# Tuning a minibinder against a phasin domain-containing protein

The target is a phasin domain-containing protein from a Candidatus Pacearchaeota archaeon, and the binder has 88 residues.

Target sequence: MADEGTLATTAQVLLAIGQNASAAQILEANTNIWILMAESEMERAFGDNIGIVANYGSITAANKQWLATIAANRAAFHAINQNQNSWQLATSQSKLNVCNSIWTGFLSDLKNNKADIVADLGL

Starting design: SLFEGLSKKERQVMLKVMSIIMEIAEKYGKLPLEILAEDPLDILRMVIEYDAEGYEGDFPTRLTEEDGEILIEAFPEIKEEYLEARNW

Here is the predicted structure of the unmutated complex.
């Protein structure tokens, strides 16, 4: 199964999920779904006309790394939220809180500085 | 599968489809994975109808005519349902 992600690689998603993930959580068919969810949420947050995935080739390496961090941790949120059985409840909730903190920080940055962020991405 | 082996154009459309799926899940109090467990054609029908309802409520549809052409090419089985939803 090929890695279908644009904003983040499977390896980046697996790193964000962390150790002791179940085989199902690391299966490429499933990680492709988690990253598609993350990418769709990011596109929606930027707005329908921005096209961060379509214009990925125009984005600088530093900005790609920032987008990869957001996308990988959001994909990890979905993977952990789908199946928490491989961790104790407190551990899985802590992982979800970290992933969500990164996501809410991203949304706050967009809310406060969207036009500047979009311009900095070259979009 | 609905999301495997996508060309670049198909992936761009399926990002919009996924965004709509996540909205539908929220509306019905479900996880997106519960919807994604359905038959792929039933998922697409759900998406097409939901997107078309936005147009009737004075929201522009998120799926453009070009997006619809790409979907029909990839999934010819939904052609009549797509055209019916968009061409009242």
């Amino acid at each position: 199964m090929a890695d279908e992600g644009t904003l983040a690689t499977t390896a980046q998603v697996l790193l964000a999920i962390g150790q002791n993930a179940s085989a199902a959580q690391i299966l490429e068919a499933n990680t492709n779904i988690w990253i598609l969810m993350a990418e769709s949420e990011m596109e929606r947050a930027f707005g329908d006309n921005i096209g961060i995935v379509a214009n990925y080739g125009s984005i600088t390496a530093a900005n790609k790394q920032w987008l990869a961090t957001i996308a990988a941790n959001r994909a990890a949120f979905h993977a952990i939220n789908q199946n928490q059985n491989s961790w104790q409840l407190a551990t899985s909730q802590s992982k979800l809180n970290v992933c969500n903190s990164i996501w809410t920080g991203f949304l706050s940055d967009l809310k406060n500085n969207k036009a500047d962020i979009v311009a900095d991405l070259g979009l | 599968s609905l999301f495997e082996g996508l060309s670049k154009k198909e992936r761009q459309v399926m990002l919009k489809v996924m965004s709509i799926i996540m909205e539908i899940a929220e509306k019905y109090g479900k996880l997106p994975l519960e919807i994604l467990a359905e038959d792929p054609l039933d998922i697409l029908r759900m998406v097409i109808e939901y997107d078309a309802e936005g147009y009737e409520g004075d929201f522009p549809t998120r799926l453009t005519e070009e997006d619809g052409e790409i979907l029909i090419e990839a999934f010819p089985e939904i052609k009549e349902e797509y055209l019916e939803a968009r061409n009242w």

All structures and outcomes here are computed, and real binding may differ.

The binder's first helix lays L15, M18 and M22 along target L36, M37, S40 and E41, flanked by salt bridges from R11 to target E39 and from E23 to target R44. In its second helix, P32 meets target M37, and L33 meets target W34, M37 and Q82.

Each mutant is compared with the parent, the best design so far. Mutations always refer to the binder.

## L33→K

Is binding diminished in the L33→K mutant?

Prediction: Yes, diminished.

L33 rests against target W34, M37 and Q82, whereas the lysine mutant has no reliable docked position. A charge probably suits this largely greasy patch poorly.

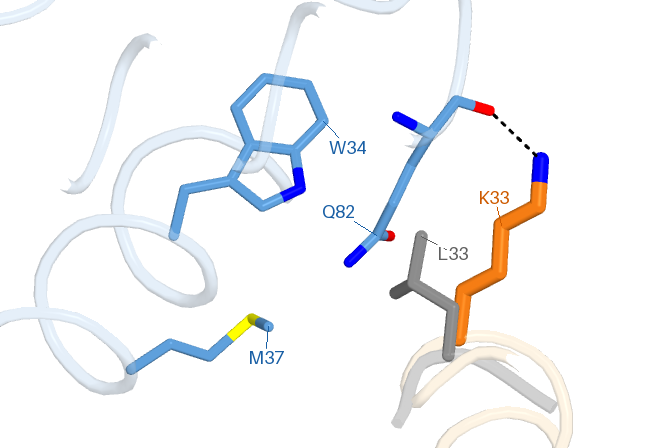
L33→K beside target W34, M37 and Q82, with the old side chain gray, the new one orange and target residues blue. The close-ups each come from a single predicted structure, whose polar contacts are dashed; a bond that most other predictions lack is treated as absent in the text.

## K8→P

Is K8→P a neutral change for binding?

Prediction: No, it is beneficial.

K8, in the first helix, has no stable contact, and proline only grazes target A54. Binder R11, L15 and K16 gain contacts with target V53, E43 and D48, respectively, while those with target M1 and Q82 loosen. Proline may steady the start of the helix. This mutant becomes the parent.

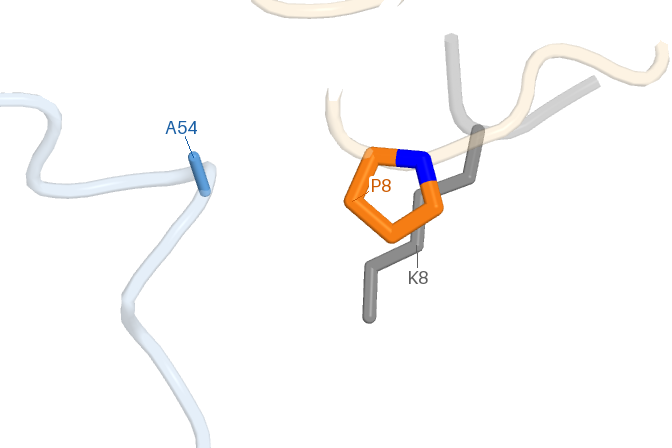
K8→P near target A54.

## E4→R + M22→E + R62→K

Does E4→R + M22→E + R62→K help, hurt or leave binding unchanged?

Prediction: It hurts badly.

No convincing complex forms. In the parent, binder E4 scarcely reaches the target, M22 lies against target M37 and E41, and loop residue R62 pairs with target D48. Placing glutamate beside target E41 is a plausible culprit, though it is not tested alone.

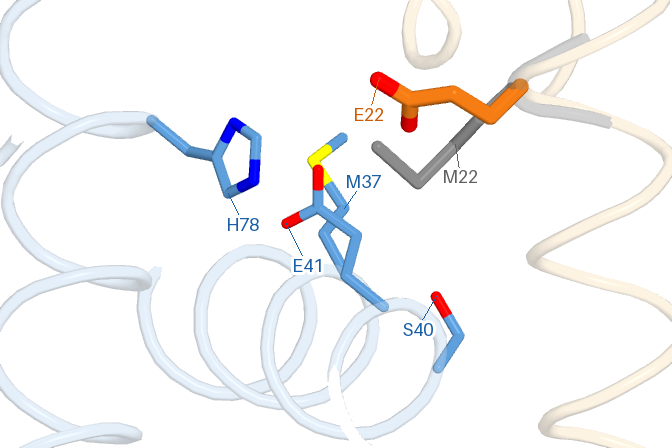
M22→E overlaid on the parent's pose, with target M37, S40, E41 and H78.

## L15→M + K16→P + M18→S

Does L15→M + K16→P + M18→S retain less affinity than the parent?

Prediction: Yes, much less.

The parent's L15 and M18 cover the target helix around S40, and K16 touches target D48. The mutant's placement is uncertain. Serine removes hydrophobic bulk and a mid-helix proline disrupts backbone hydrogen bonding, so either could contribute.

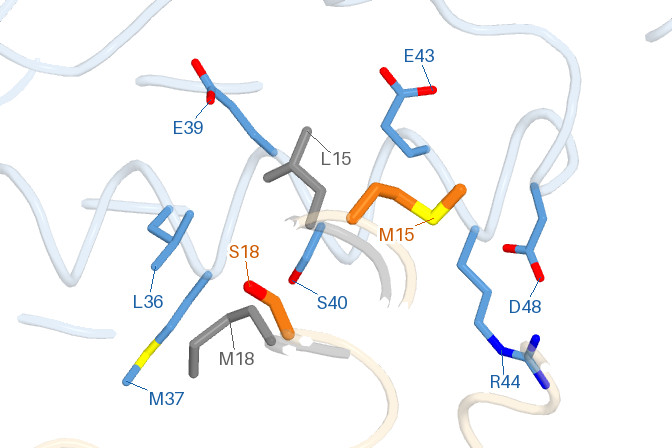
L15→M and M18→S overlaid on the parent's pose, with target L36, M37, E39 and S40.

## L33→M

Is binding stronger or weaker with L33→M?

Prediction: Neither; about equal.

Leucine touches target I33 and W34 in this parent, while methionine touches target W34, M37 and Q82. Other contacts come and go. Methionine's uncharged chain seems to serve where lysine's does not, but the parent keeps leucine.

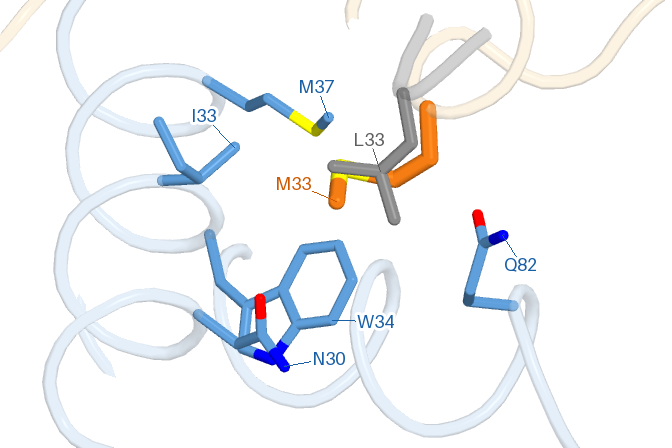
L33→M among target I33, W34, M37 and Q82.

## R11→E + E23→Q + L31→T

Does R11→E + E23→Q + L31→T diminish binding?

Prediction: Yes, severely.

The mutant finds no dependable pose. R11 normally pairs with target E39 and hydrogen-bonds to the backbone of target E4, so reversing its charge likely causes repulsion. However, the charge pairing E23 with target R44 also goes, and L31, lightly touching target Q82, changes too.

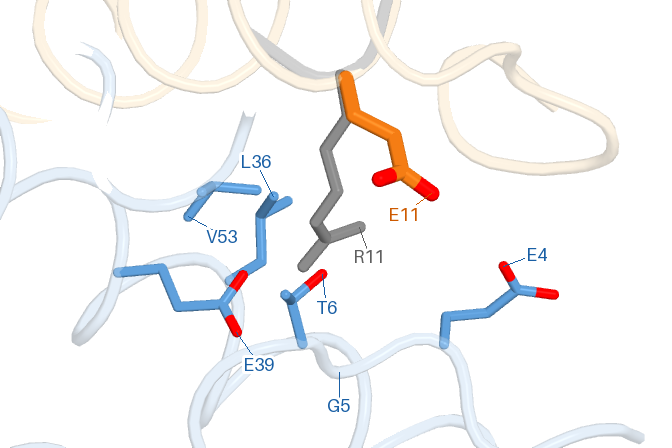
R11→E overlaid on the parent's pose, with target E4, T6, E39 and V53.

## T61→N

Is T61→N neutral for binding?

Prediction: Yes, neutral.

Neither side chain at this loop position holds a contact with the target, which probably explains the tolerance. The parent stays.

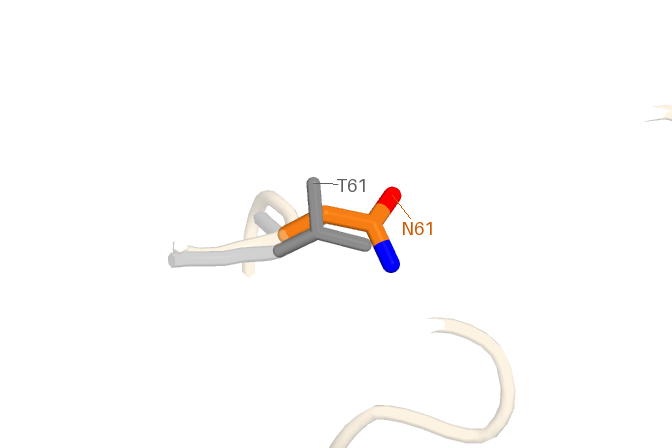
T61→N, with no target residue near enough to draw.

## R11→K

How does R11→K rate for binding: helpful, harmful or neutral?

Prediction: Neutral.

Lysine keeps arginine's salt bridge to target E39, its hydrogen bond to the backbone of target E4 and its contact with target V53, and adds a hydrogen bond to target T6. Either positive side chain appears sufficient. The parent keeps arginine.

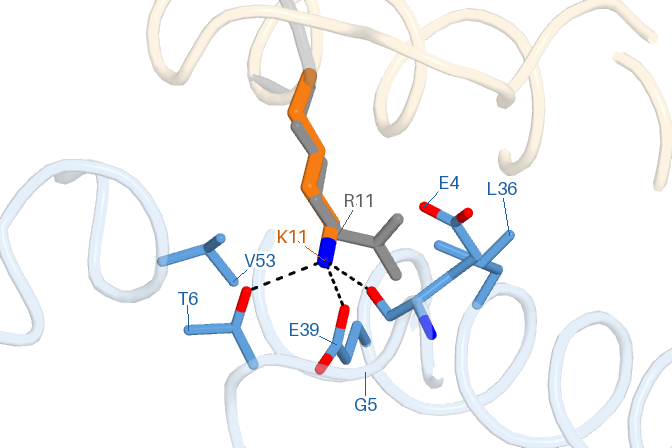
R11→K beside target E4, T6, E39 and V53.

## E4→W + R11→K + S19→T

Does E4→W + R11→K + S19→T hold less affinity than the parent?

Prediction: Yes, it holds less.

Tryptophan reaches much further than glutamate, covering target M1, E4, N32, I33 and L36. T19, like serine, only brushes target S40 and R44. Meanwhile, binder K16 and R62 lose their contacts with target D48. Since R11→K alone is neutral, suspicion falls on the other two mutations. Extra contact need not mean a better design.

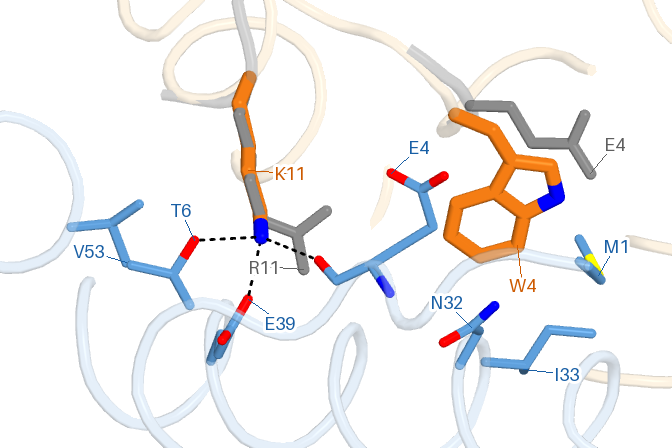
R11→K and E4→W with target M1, E4, I33 and E39.

## S19→G + P32→V + T61→N

Stronger or weaker: which describes binding with S19→G + P32→V + T61→N?

Prediction: Stronger.

Where serine makes only glancing contact, G19 forms a backbone hydrogen bond to target S40, and binder L15 gains one too. Removing the side chain may let the helices sit closer. Valine keeps proline's contact with target M37, binder L36 now reaches target I33, and N61 stays clear of the interface. The credit cannot be divided, and all three mutations enter the new parent.

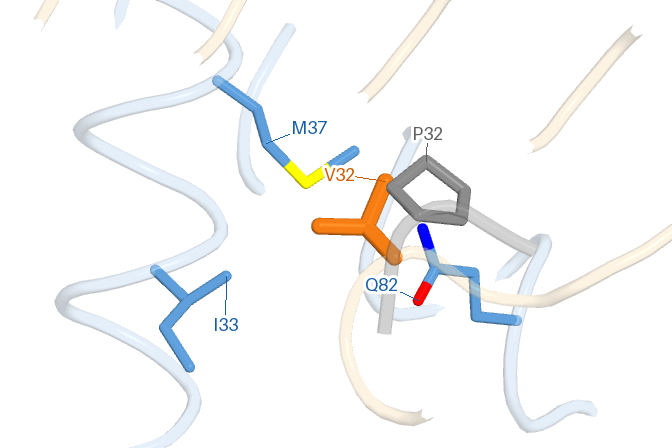
P32→V beside target I33, M37 and Q82.

## Q12→I + G19→A + L33→W

Is binding diminished by Q12→I + G19→A + L33→W?

Prediction: Yes, greatly.

The docking becomes unreliable. In the parent, Q12 grazes target D48, G19 bonds to target S40, and L33 leans on target I33. Added bulk could crowd either of the last two sites, although the earlier serine at 19 shows that a small side chain can be accommodated.

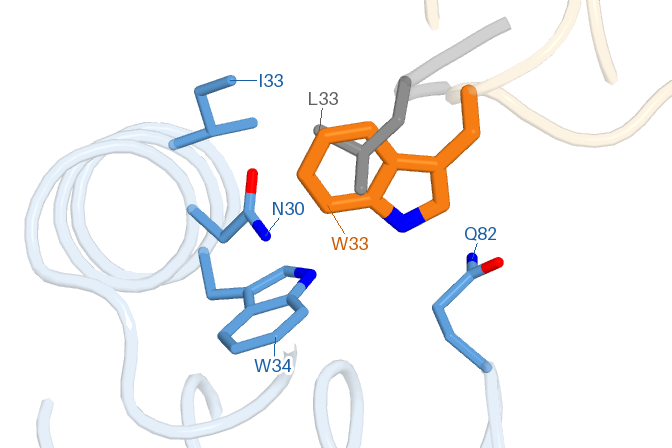
L33→W with target N30, I33, W34 and Q82.

## L15→N + M18→G + R62→L

Is L15→N + M18→G + R62→L a neutral change for binding?

Prediction: No, it is highly detrimental.

No well-defined complex emerges. R62 has no lasting contact in this parent, but L15 and M18 together cover target L36, M37, E39, S40 and V53. Stripping away their hydrophobic surface is the likelier cause.

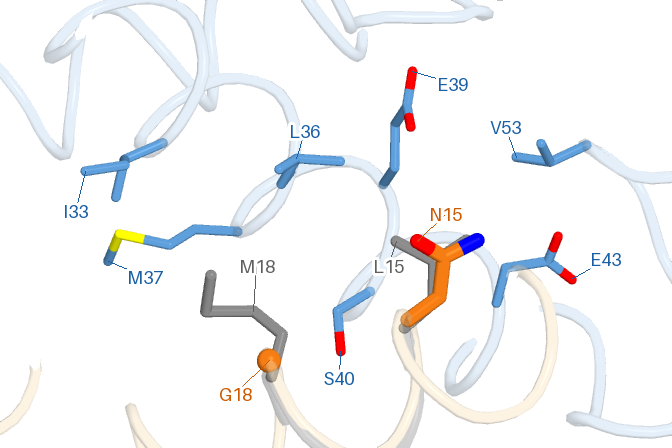
L15→N and M18→G overlaid on the parent's pose, with target L36, M37, S40 and V53.

## K16→W + L36→E + R62→E

Does K16→W + L36→E + R62→E help binding, hurt it or neither?

Prediction: It hurts greatly.

The mutant has no trustworthy pose. It replaces K16, which touches target D48, with a bulky ring, and puts a charge at binder L36, which touches target I33. Position 62, near target D48 in earlier designs, turns negative. Any of these could be responsible.

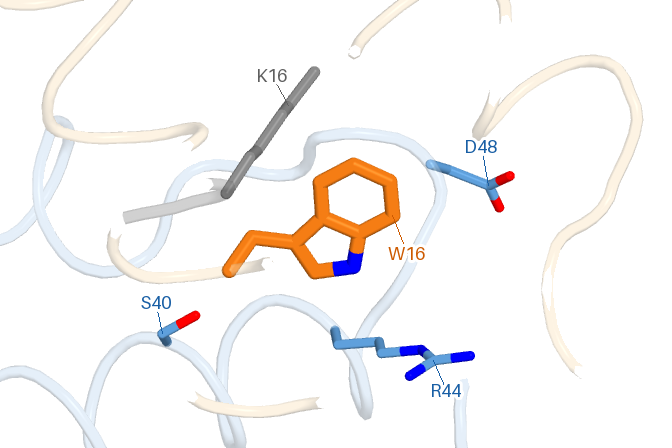
K16→W near target S40, R44 and D48.

## L31→V

Does L31→V retain less affinity than the parent?

Prediction: Yes, it retains less.

L31, in the loop before the second helix, sits against target Q82, which valine hardly reaches. The shorter side chain probably leaves this contact underfilled.

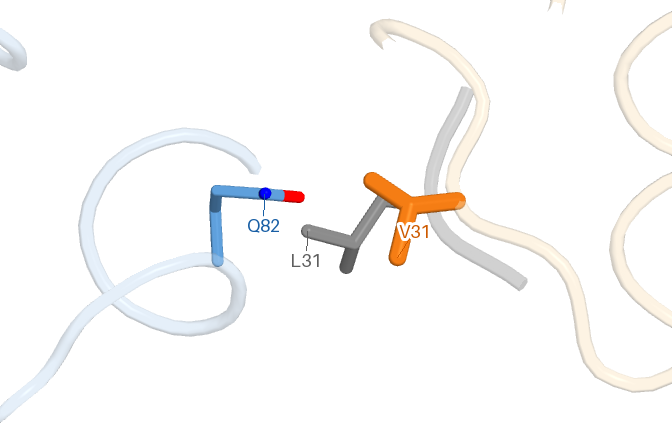
L31→V beside target Q82.

## R11→K + Y82→F + E84→K

Is binding stronger or weaker with R11→K + Y82→F + E84→K?

Prediction: Stronger.

K11 makes the same contacts as R11, and binder positions 82 and 84, in the fifth helix, have no steady target contact before or after. The contacts do not explain the gain. All three mutations carry into the new parent.

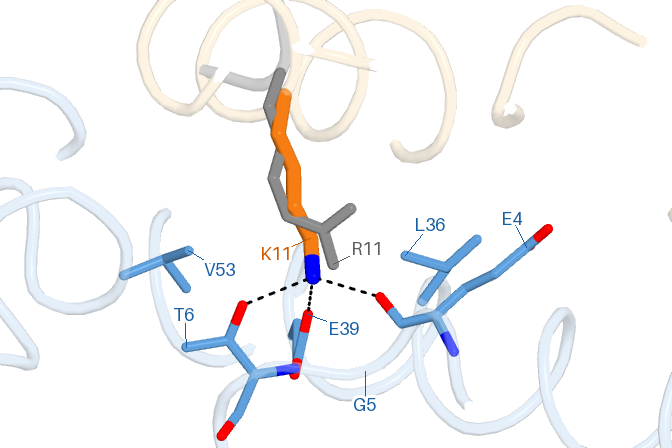
R11→K with target E4, T6, E39 and V53.

## K11→Y + L15→Y + G19→S

Does K11→Y + L15→Y + G19→S diminish binding?

Prediction: Yes, sharply.

The mutant cannot be placed with confidence. Y11 lacks the charge that pairs with target E39, and Y15 may be too large for leucine's seat among target L36, E39, S40 and V53. Serine also restores a side chain facing target S40. Their separate effects are unknown.

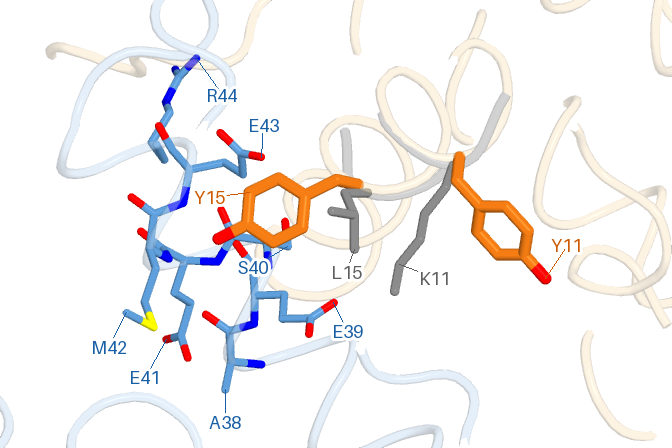
L15→Y and K11→Y overlaid on the parent's pose, with target E39, S40, E43 and R44.

## The resulting design

The best design overall carries K8→P + R11→K + S19→G + P32→V + T61→N + Y82→F + E84→K. It is predicted to bind far better than the start, with a confidently modelled interface.

Final sequence: SLFEGLSPKEKQVMLKVMGIIMEIAEKYGKLVLEILAEDPLDILRMVIEYDAEGYEGDFPNRLTEEDGEILIEAFPEIKEEFLKARNW

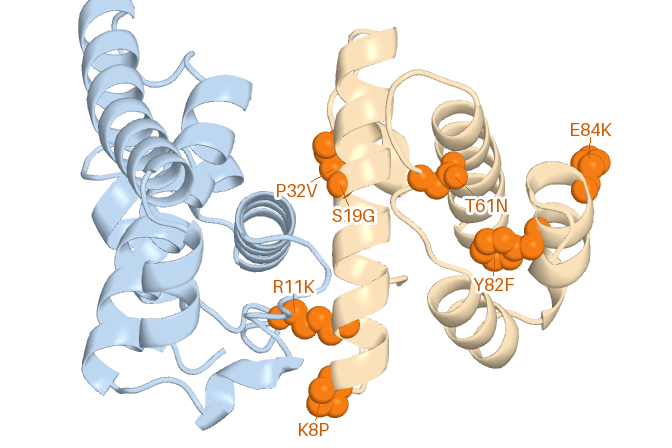
The final complex, with the target pale blue, the binder pale orange and side chains changed from the start as orange spheres.

## What this target wants

The predictions favor a binder helix presenting hydrophobic L15, M18 and M22 to the target stretch from L36 to E41, with arginine or lysine at 11 facing target E39. Proline suits binder position 8. Glycine at 19, opposite target S40, and valine at 32, against target M37, are favored as part of a combination.

Nearby, binder position 31 prefers leucine to valine against target Q82, and 33 accepts leucine or methionine beside target W34. Binder K16 and R62 meet target D48 in the final model.

The clearest things to avoid are lysine at binder position 33 and valine at 31. Combined mutations also warn, less specifically, against losing the positive charge at 11, making the hydrophobic face polar, placing proline mid-helix and adding aromatic bulk at close contacts.